Biochemist: A tryptophan near the start of the chain stands out in this largely helical site. The target is a TetR-like C-terminal domain-containing protein from Streptosporangiaceae, and the binder is an 89-residue minibinder.

Target: MPDRIAGWERLFDHVDRHHRLYAALLGRRGDPSFSARLREHCVELARDRLRNVRDHNASDTGQEMPPGELELVFAANLTLTAIIWWLEQHRPLPARQMAEAVVRFATQGYFGALSLDVLPPRP

Starting binder: DEEEEEEEEEELLEEEEEIEEEADKEEEALEKILDEDDDEDDGEEDEEKLEKYNSLADVFLKALIKPLKIMFFFFFLGMLEFIDKNMKQ

The predicted pose of the binder on its target:
Amino acid sequence: MPDRIAGWERLFDHVDRHHRLYAALLGRRGDPSFSARLREHCVELARDRLRNVRDHNASDTGQEMPPGELELVFAANLTLTAIIWWLEQHRPLPARQMAEAVVRFATQGYFGALSLDVLPPRP
Amino acid sequence: DEEEEEEEEEELLEEEEEIEEEADKEEEALEKILDEDDDEDDGEEDEEKLEKYNSLADVFLKALIKPLKIMFFFFFLGMLEFIDKNMKQ
């Protein structure tokens, strides 16, 4: 079974390994072009994965998922905000704890917003 | 398809290792450029410095994008499992 926390933990471990560099690039005196490019990539990466989920769901069930574009933007900005905040605060939590917090927030918000709650869709 | 997911996962993790090694090699160089930019006004080499910065910044953008790919892969894979259990009725 894939581990949603492990993916986020790997991300924060990478950021931690290079934290001085990423703080310089993403911080208040950083490079706005770098931040903007990162945000654009986050949105596209999330969109590619949601597209795969939608294709899988349509193939198996014939049902359409909601579009989810707004939620993708939220996911991308949540990700970027989490990284930037963590760096600004001088990494006050270990990568694992950071990942657990983000996954908990994201699972309750995004899965529900994309109609992936445990309740069936209403007719 | 489970085999395709396992192959993609393995490929992403292998690519991550390669990117991390490249990032480690180039980190000192970029840190040096960032430190010099803070301390001095060196107009004589501004064009060469900017080109070097842009090249190195691209390395680290790519290095960050890889773990983001892995993170989104695992996160949305969990969404597929949720769909299989709850929405295939």

Structural biologist: Every structure and outcome here is computed, with nothing measured at the bench. Changes are always in the binder, and the residues they touch are the target's. Each round is compared with the incumbent, the best design so far.

Biochemist: K69, in the binder's second helix, rests against L45. Does K69D help or hurt?

Structural biologist: It is predicted to help, and becomes the incumbent. D69 keeps the L45 contact and forms a salt bridge with R49. A negative charge probably suits that arginine better than another positive one.

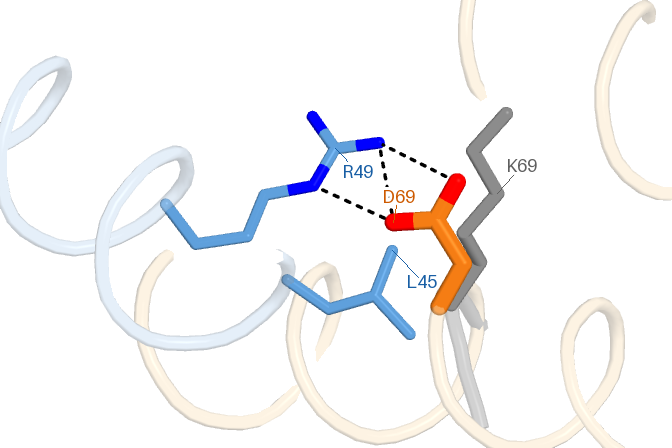
K69D beside target L45 and R49, with the old side chain gray, the new one orange and target residues blue. Here and below, any dashes link polar atoms that lie close in one sampled model; the text goes by what most predictions agree on, which may be fewer bonds.

Biochemist: D1 grazes H56, P67 lies against L11 and H14, and G78 just reaches R4. Is D1G+P67F+G78F a stronger binder?

Structural biologist: Yes, stronger in the prediction, and all three are carried forward. G1 makes no lasting contact, F67 adds R10, and F78 lies against R4, T107 and F111. The rings plausibly fill empty space, and removing proline may steady the second helix, but their contributions can't be separated.

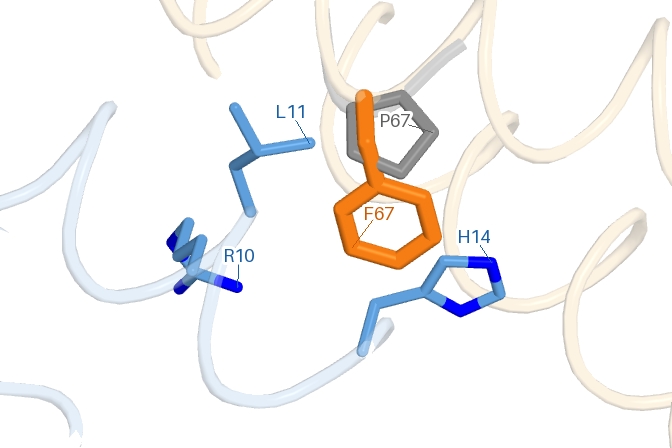
P67F with target R10, L11 and H14.

Biochemist: L13 touches R10, F72 sits among C42, L45, A46, R49 and A76, and K85 has no steady partner. After L13Q+F72V+K85Y, how well does it bind?

Structural biologist: Less well, by the prediction. Q13 only brushes R10, V72 hardly reaches L45 and R49, and Y85 finds no partner. I suspect valine underfills the mostly nonpolar pocket, though it isn't tried alone.

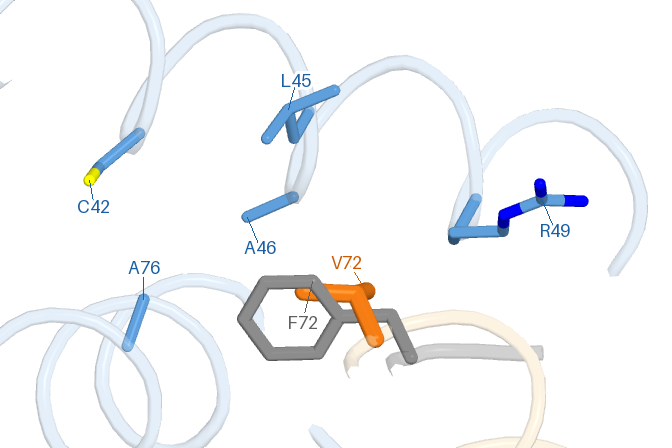
F72V with target C42, L45, A46, R49 and A76.

Biochemist: D24 forms a salt bridge with R17, F78 contacts R4, T107 and F111, and F82 also meets F111. Does D24S+F78Y+F82L help or hurt?

Structural biologist: Neither, as modelled, so the incumbent stays. S24 gives up the bridge and Y78 loses F111, while L82 keeps F111 and adds V118. These positions may be tolerant, or gains may offset losses.

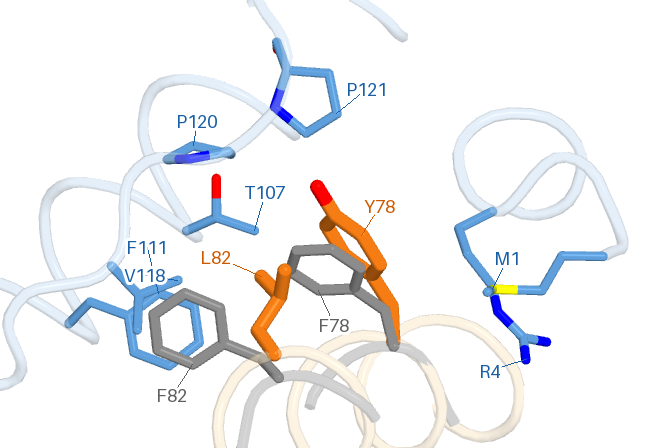
F78Y and F82L with target residues including R4, T107, F111 and V118.

Biochemist: E81 only skims M1. Is the E81K variant a stronger binder?

Structural biologist: No, it is expected to bind about as well, and isn't kept. K81 has no stable contact, so charge here seems to matter little.

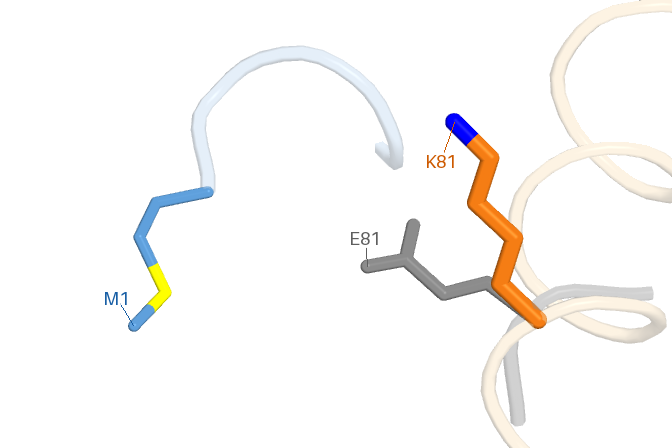
E81K with target M1.

Biochemist: L64 nestles against Y22 and L38, F67 covers R10, L11 and H14, and I70 grazes R10. How well does L64V+F67L+I70A bind?

Structural biologist: Far less well, the prediction says. V64 keeps its partners, L67 loses R10, and A70 loses touch. In the binder's first helix, E20 also loses its hydrogen bond to H18. Shrinking three nonpolar side chains together probably loosens the fit.

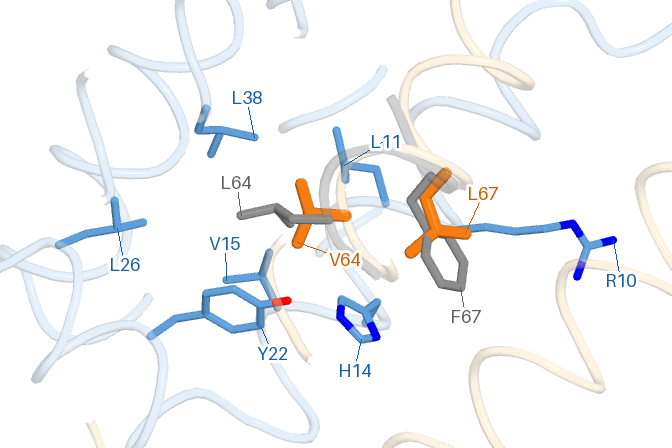
L64V and F67L with target residues including R10, L11, H14, Y22 and L38.

Biochemist: E20 hydrogen-bonds to H14 and H18 and pairs with R17. D69 meets L45 and R49, and M71 touches G7, W8 and T79. Does E20L+D69H+M71F help or hurt?

Structural biologist: It hurts badly in the model. L20 abandons that polar network, and H69 has a hydrogen bond to R49 in place of the salt bridge. F71 shifts to W8, L11, V102 and V103, while the binder's F72 loses L45 and A46. Lost charge pairing and crowding by the new ring are both plausible causes.

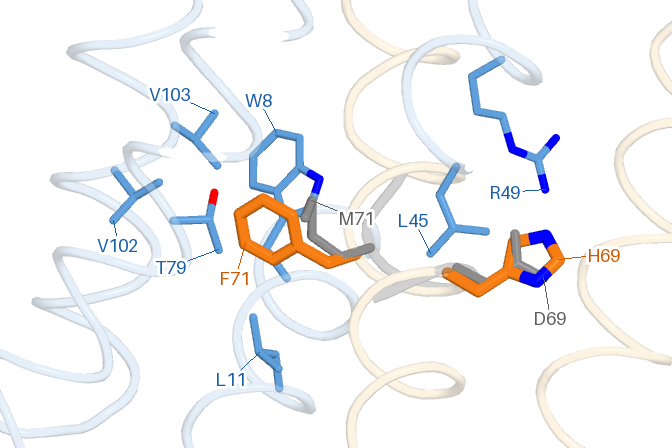
M71F and D69H with target residues including W8, L11, L45, R49 and V103.

Biochemist: Back to E81 and its glancing contact with M1. Is E81F a stronger binder?

Structural biologist: No, predicted binding is about the same, and the incumbent stands. F81 settles against M1 and P2, but covering the target's possibly mobile N-terminus seems to earn little.

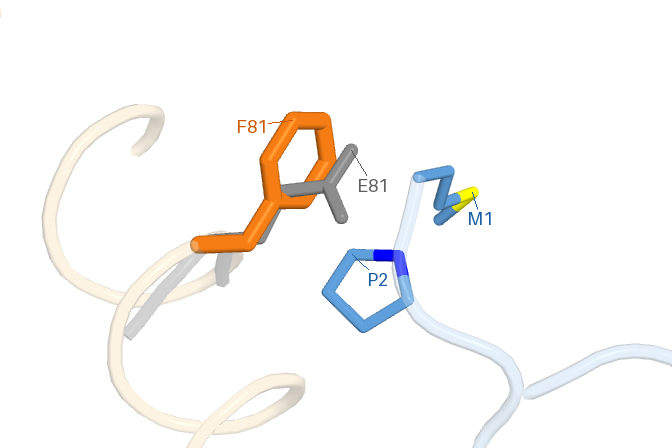
E81F with target M1 and P2.

Biochemist: D24 pairs with R17. After D24S alone, how well does the binder bind?

Structural biologist: About as well as before, computationally, so D24 stays. Serine only brushes H18. The lost bridge looks dispensable, perhaps because the binder's E20 also pairs with R17.

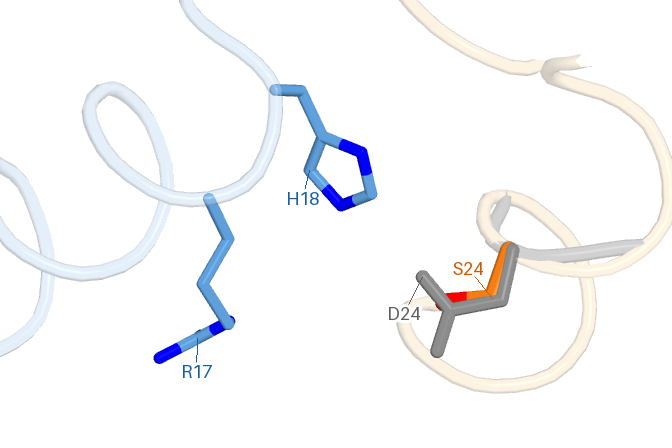
D24S with target R17 and H18.

Biochemist: A23 grazes H18 and E81 grazes M1, while Y53 lies against L25 and D31, hydrogen-bonding to the latter. Does A23P+Y53K+E81L help or hurt?

Structural biologist: It is predicted to hurt greatly, and no reliable binding arrangement emerges. Proline could disrupt the first helix, and lysine lacks tyrosine's ring. Position 81 is less suspect, having tolerated other side chains.

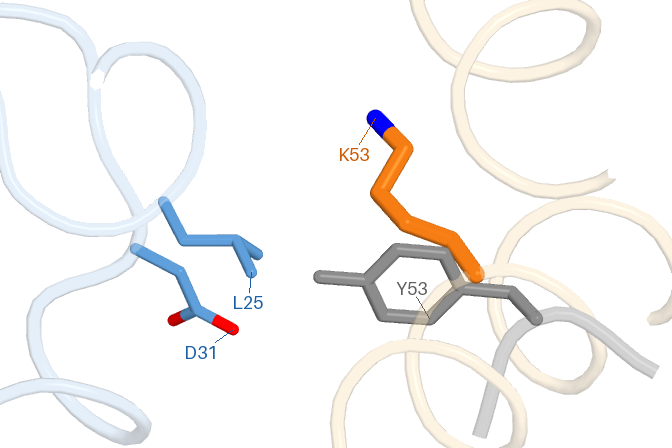
Y53K with target L25 and D31.

Biochemist: L13 rests on R10, L34 lightly touches L21 and A24, and M71 meets G7, W8 and T79. Is L13K+L34K+M71Y a stronger binder?

Structural biologist: No, it is modelled as far weaker. K13 puts a positive charge beside R10, K34 loses contact, and Y71 trades T79 for L11. Repulsion may contribute. Both aromatic replacements at 71 also accompany large setbacks, though neither comes alone.

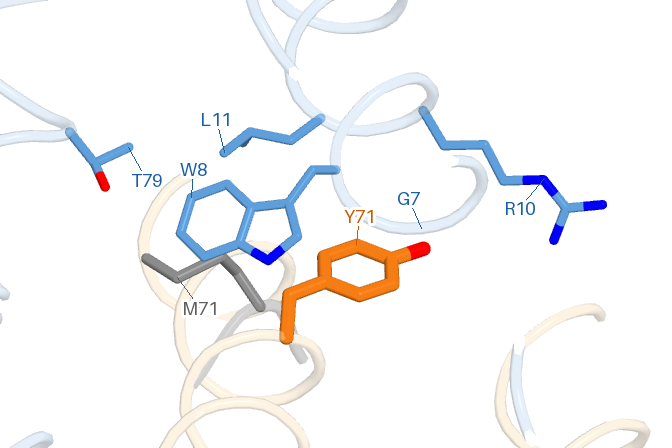
M71Y with target G7, W8, R10, L11 and T79.

Biochemist: L61 sits against F34, R37 and L38, F75 against W8 and Y110, and F78 against R4, T107 and F111. How well does L61F+F75P+F78Y bind?

Structural biologist: Much less well, it is predicted, with no trustworthy placement on the target. Y78 appeared earlier without such damage. P75 is my main suspect, since it removes a ring and a backbone hydrogen-bond donor within the second helix, but F61 may contribute.

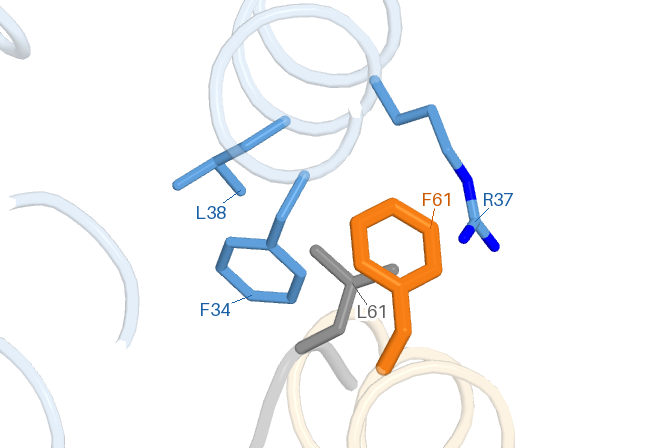
L61F with target F34, R37 and L38.

Biochemist: Q89, at the binder's tip, has no regular partner. Does Q89T help or hurt?

Structural biologist: Neither, in the prediction, and it isn't adopted. Threonine is just as unattached, which probably explains the indifference.

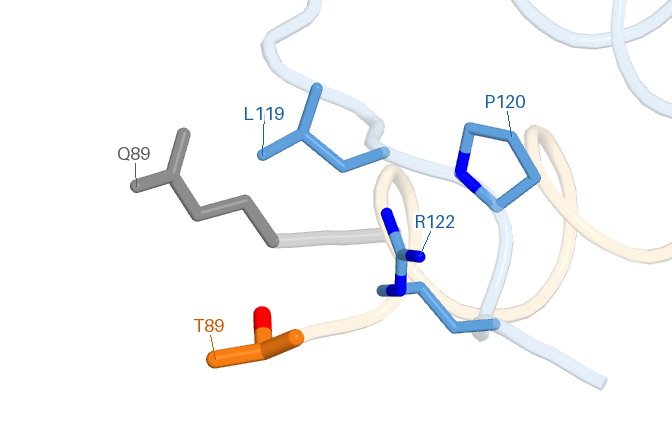
Q89T with target L119, P120 and R122.

Biochemist: E31 touches L21, L68 contacts L11, C42 and L80, and M87 has no steady contact in the incumbent. Is E31L+L68I+M87R a stronger binder?

Structural biologist: Yes, it is predicted to be stronger, and becomes the incumbent. L31 lies against R20 and L21. I68 keeps L11 and C42, exchanging L80 for L45 and T79. R87 hydrogen-bonds to N57 and forms a salt bridge with D60. Nonpolar chemistry beside L21 and a positive charge beside D60 both make sense, but no single change can take the credit.

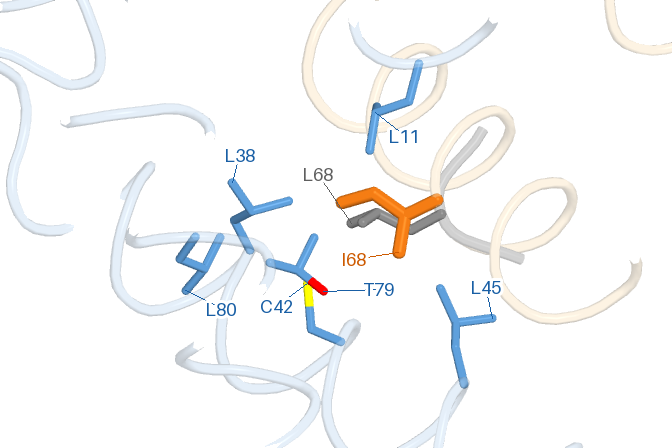
L68I with target residues including L11, C42, L45, T79 and L80.

Biochemist: L61 still contacts F34, R37 and L38. After L61Y, how well does it bind?

Structural biologist: Less well, according to the model. Tyrosine keeps those partners and adds hydrogen bonds to H41 and the R37 backbone. However, the binder's Y53 loses L25 and its hydrogen bond to D31, and its F76 loses V53. The larger side chain may nudge the helix out of place.

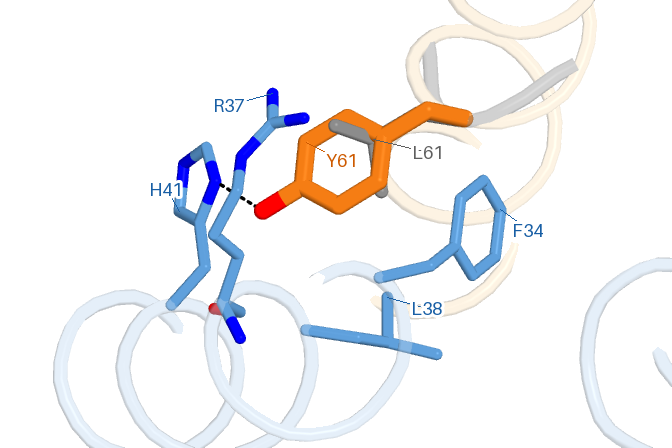
L61Y with target F34, R37, L38 and H41.

Biochemist: D58 makes a salt bridge with R37. Does D58E help or hurt?

Structural biologist: Neither, as computed, so D58 remains. Glutamate preserves the bridge, suggesting that either length of acid will do.

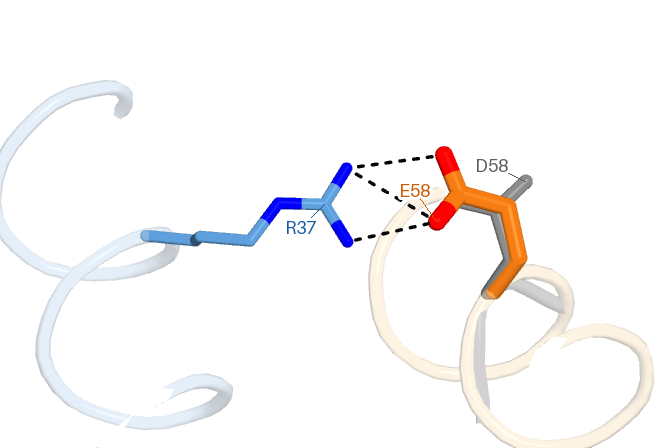
D58E with target R37.

Biochemist: L61 meets F34, R37 and L38, D84 hydrogen-bonds to H56, and R87 engages N57 and D60. Is L61R+D84W+R87Q a stronger binder?

Structural biologist: No, the prediction is weaker. R61 loses L38, W84 merely grazes N57, and Q87 has no steady partner. The binder's D58 also loses its bridge to R37. Positive charge beside R37 and the missing polar contacts could each be responsible.

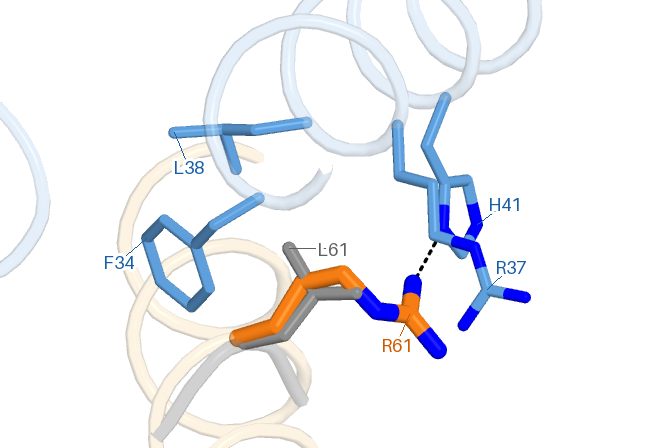
L61R with target F34, R37, L38 and H41.

Biochemist: L64 contacts Y22 and L38, F74 lies over G7, and F82 touches F111. How well does L64D+F74G+F82W bind?

Structural biologist: Far less well, as predicted, and no convincing complex forms. Aspartate would put charge into a nonpolar patch, glycine could weaken the helix, and tryptophan might crowd its neighbors. Without a dependable structure, those remain guesses.

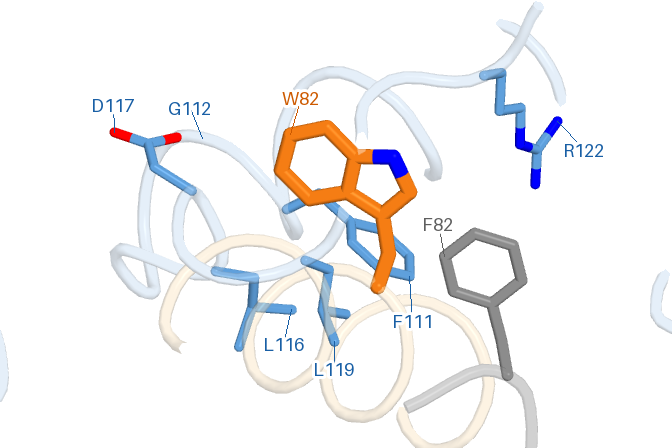
F82W, laid onto the earlier design's pose, with target residues including F111, L116 and L119.

Biochemist: Which design comes out best overall?

Structural biologist: The one carrying D1G+E31L+P67F+L68I+K69D+G78F+M87R. It is predicted to bind far better than the start, and its interface is modelled with confidence.

Final binder: GEEEEEEEEEELLEEEEEIEEEADKEEEALLKILDEDDDEDDGEEDEEKLEKYNSLADVFLKALIKFIDIMFFFFFLFMLEFIDKNRKQ

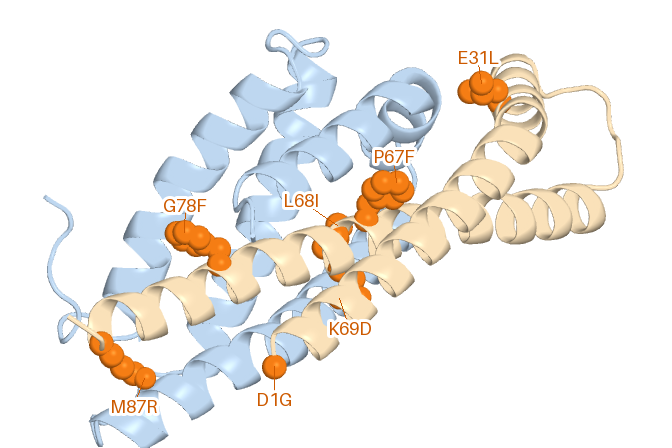
The whole final complex, with the target pale blue, the binder pale orange and side chains that differ from the start as orange spheres.

Biochemist: What does this target want from a binder?

Structural biologist: The predictions favor an intact second helix with a long, closely fitted nonpolar face. In the binder, that means leucines at 61 and 64 against the target's F34, Y22 and L38, and isoleucine at 68 and flexible methionine at 71 near its L11. Phenylalanines at 60, 67, 72, 75 and 76 fill out that face, while 78 seems to accept phenylalanine or tyrosine. Much of this rests on grouped changes, and positions 60 and 76 are never varied.

Around that core, they favor complementary polar partners. The clearest is the binder's D69 for the target's R49. Others are E20 for R17 and the nearby histidines, Y53 for D31, either acid at 58 for R37, D84 for H56, and R87 for D60. Binder positions 24, 81 and 89 look forgiving.

They disfavor prolines within the helices, smaller or charged side chains in the core, positive charges beside the target's arginines, and extra bulk at 61 and perhaps 71. As L61Y shows, even new hydrogen bonds can come with weaker predicted binding when contacts elsewhere slip.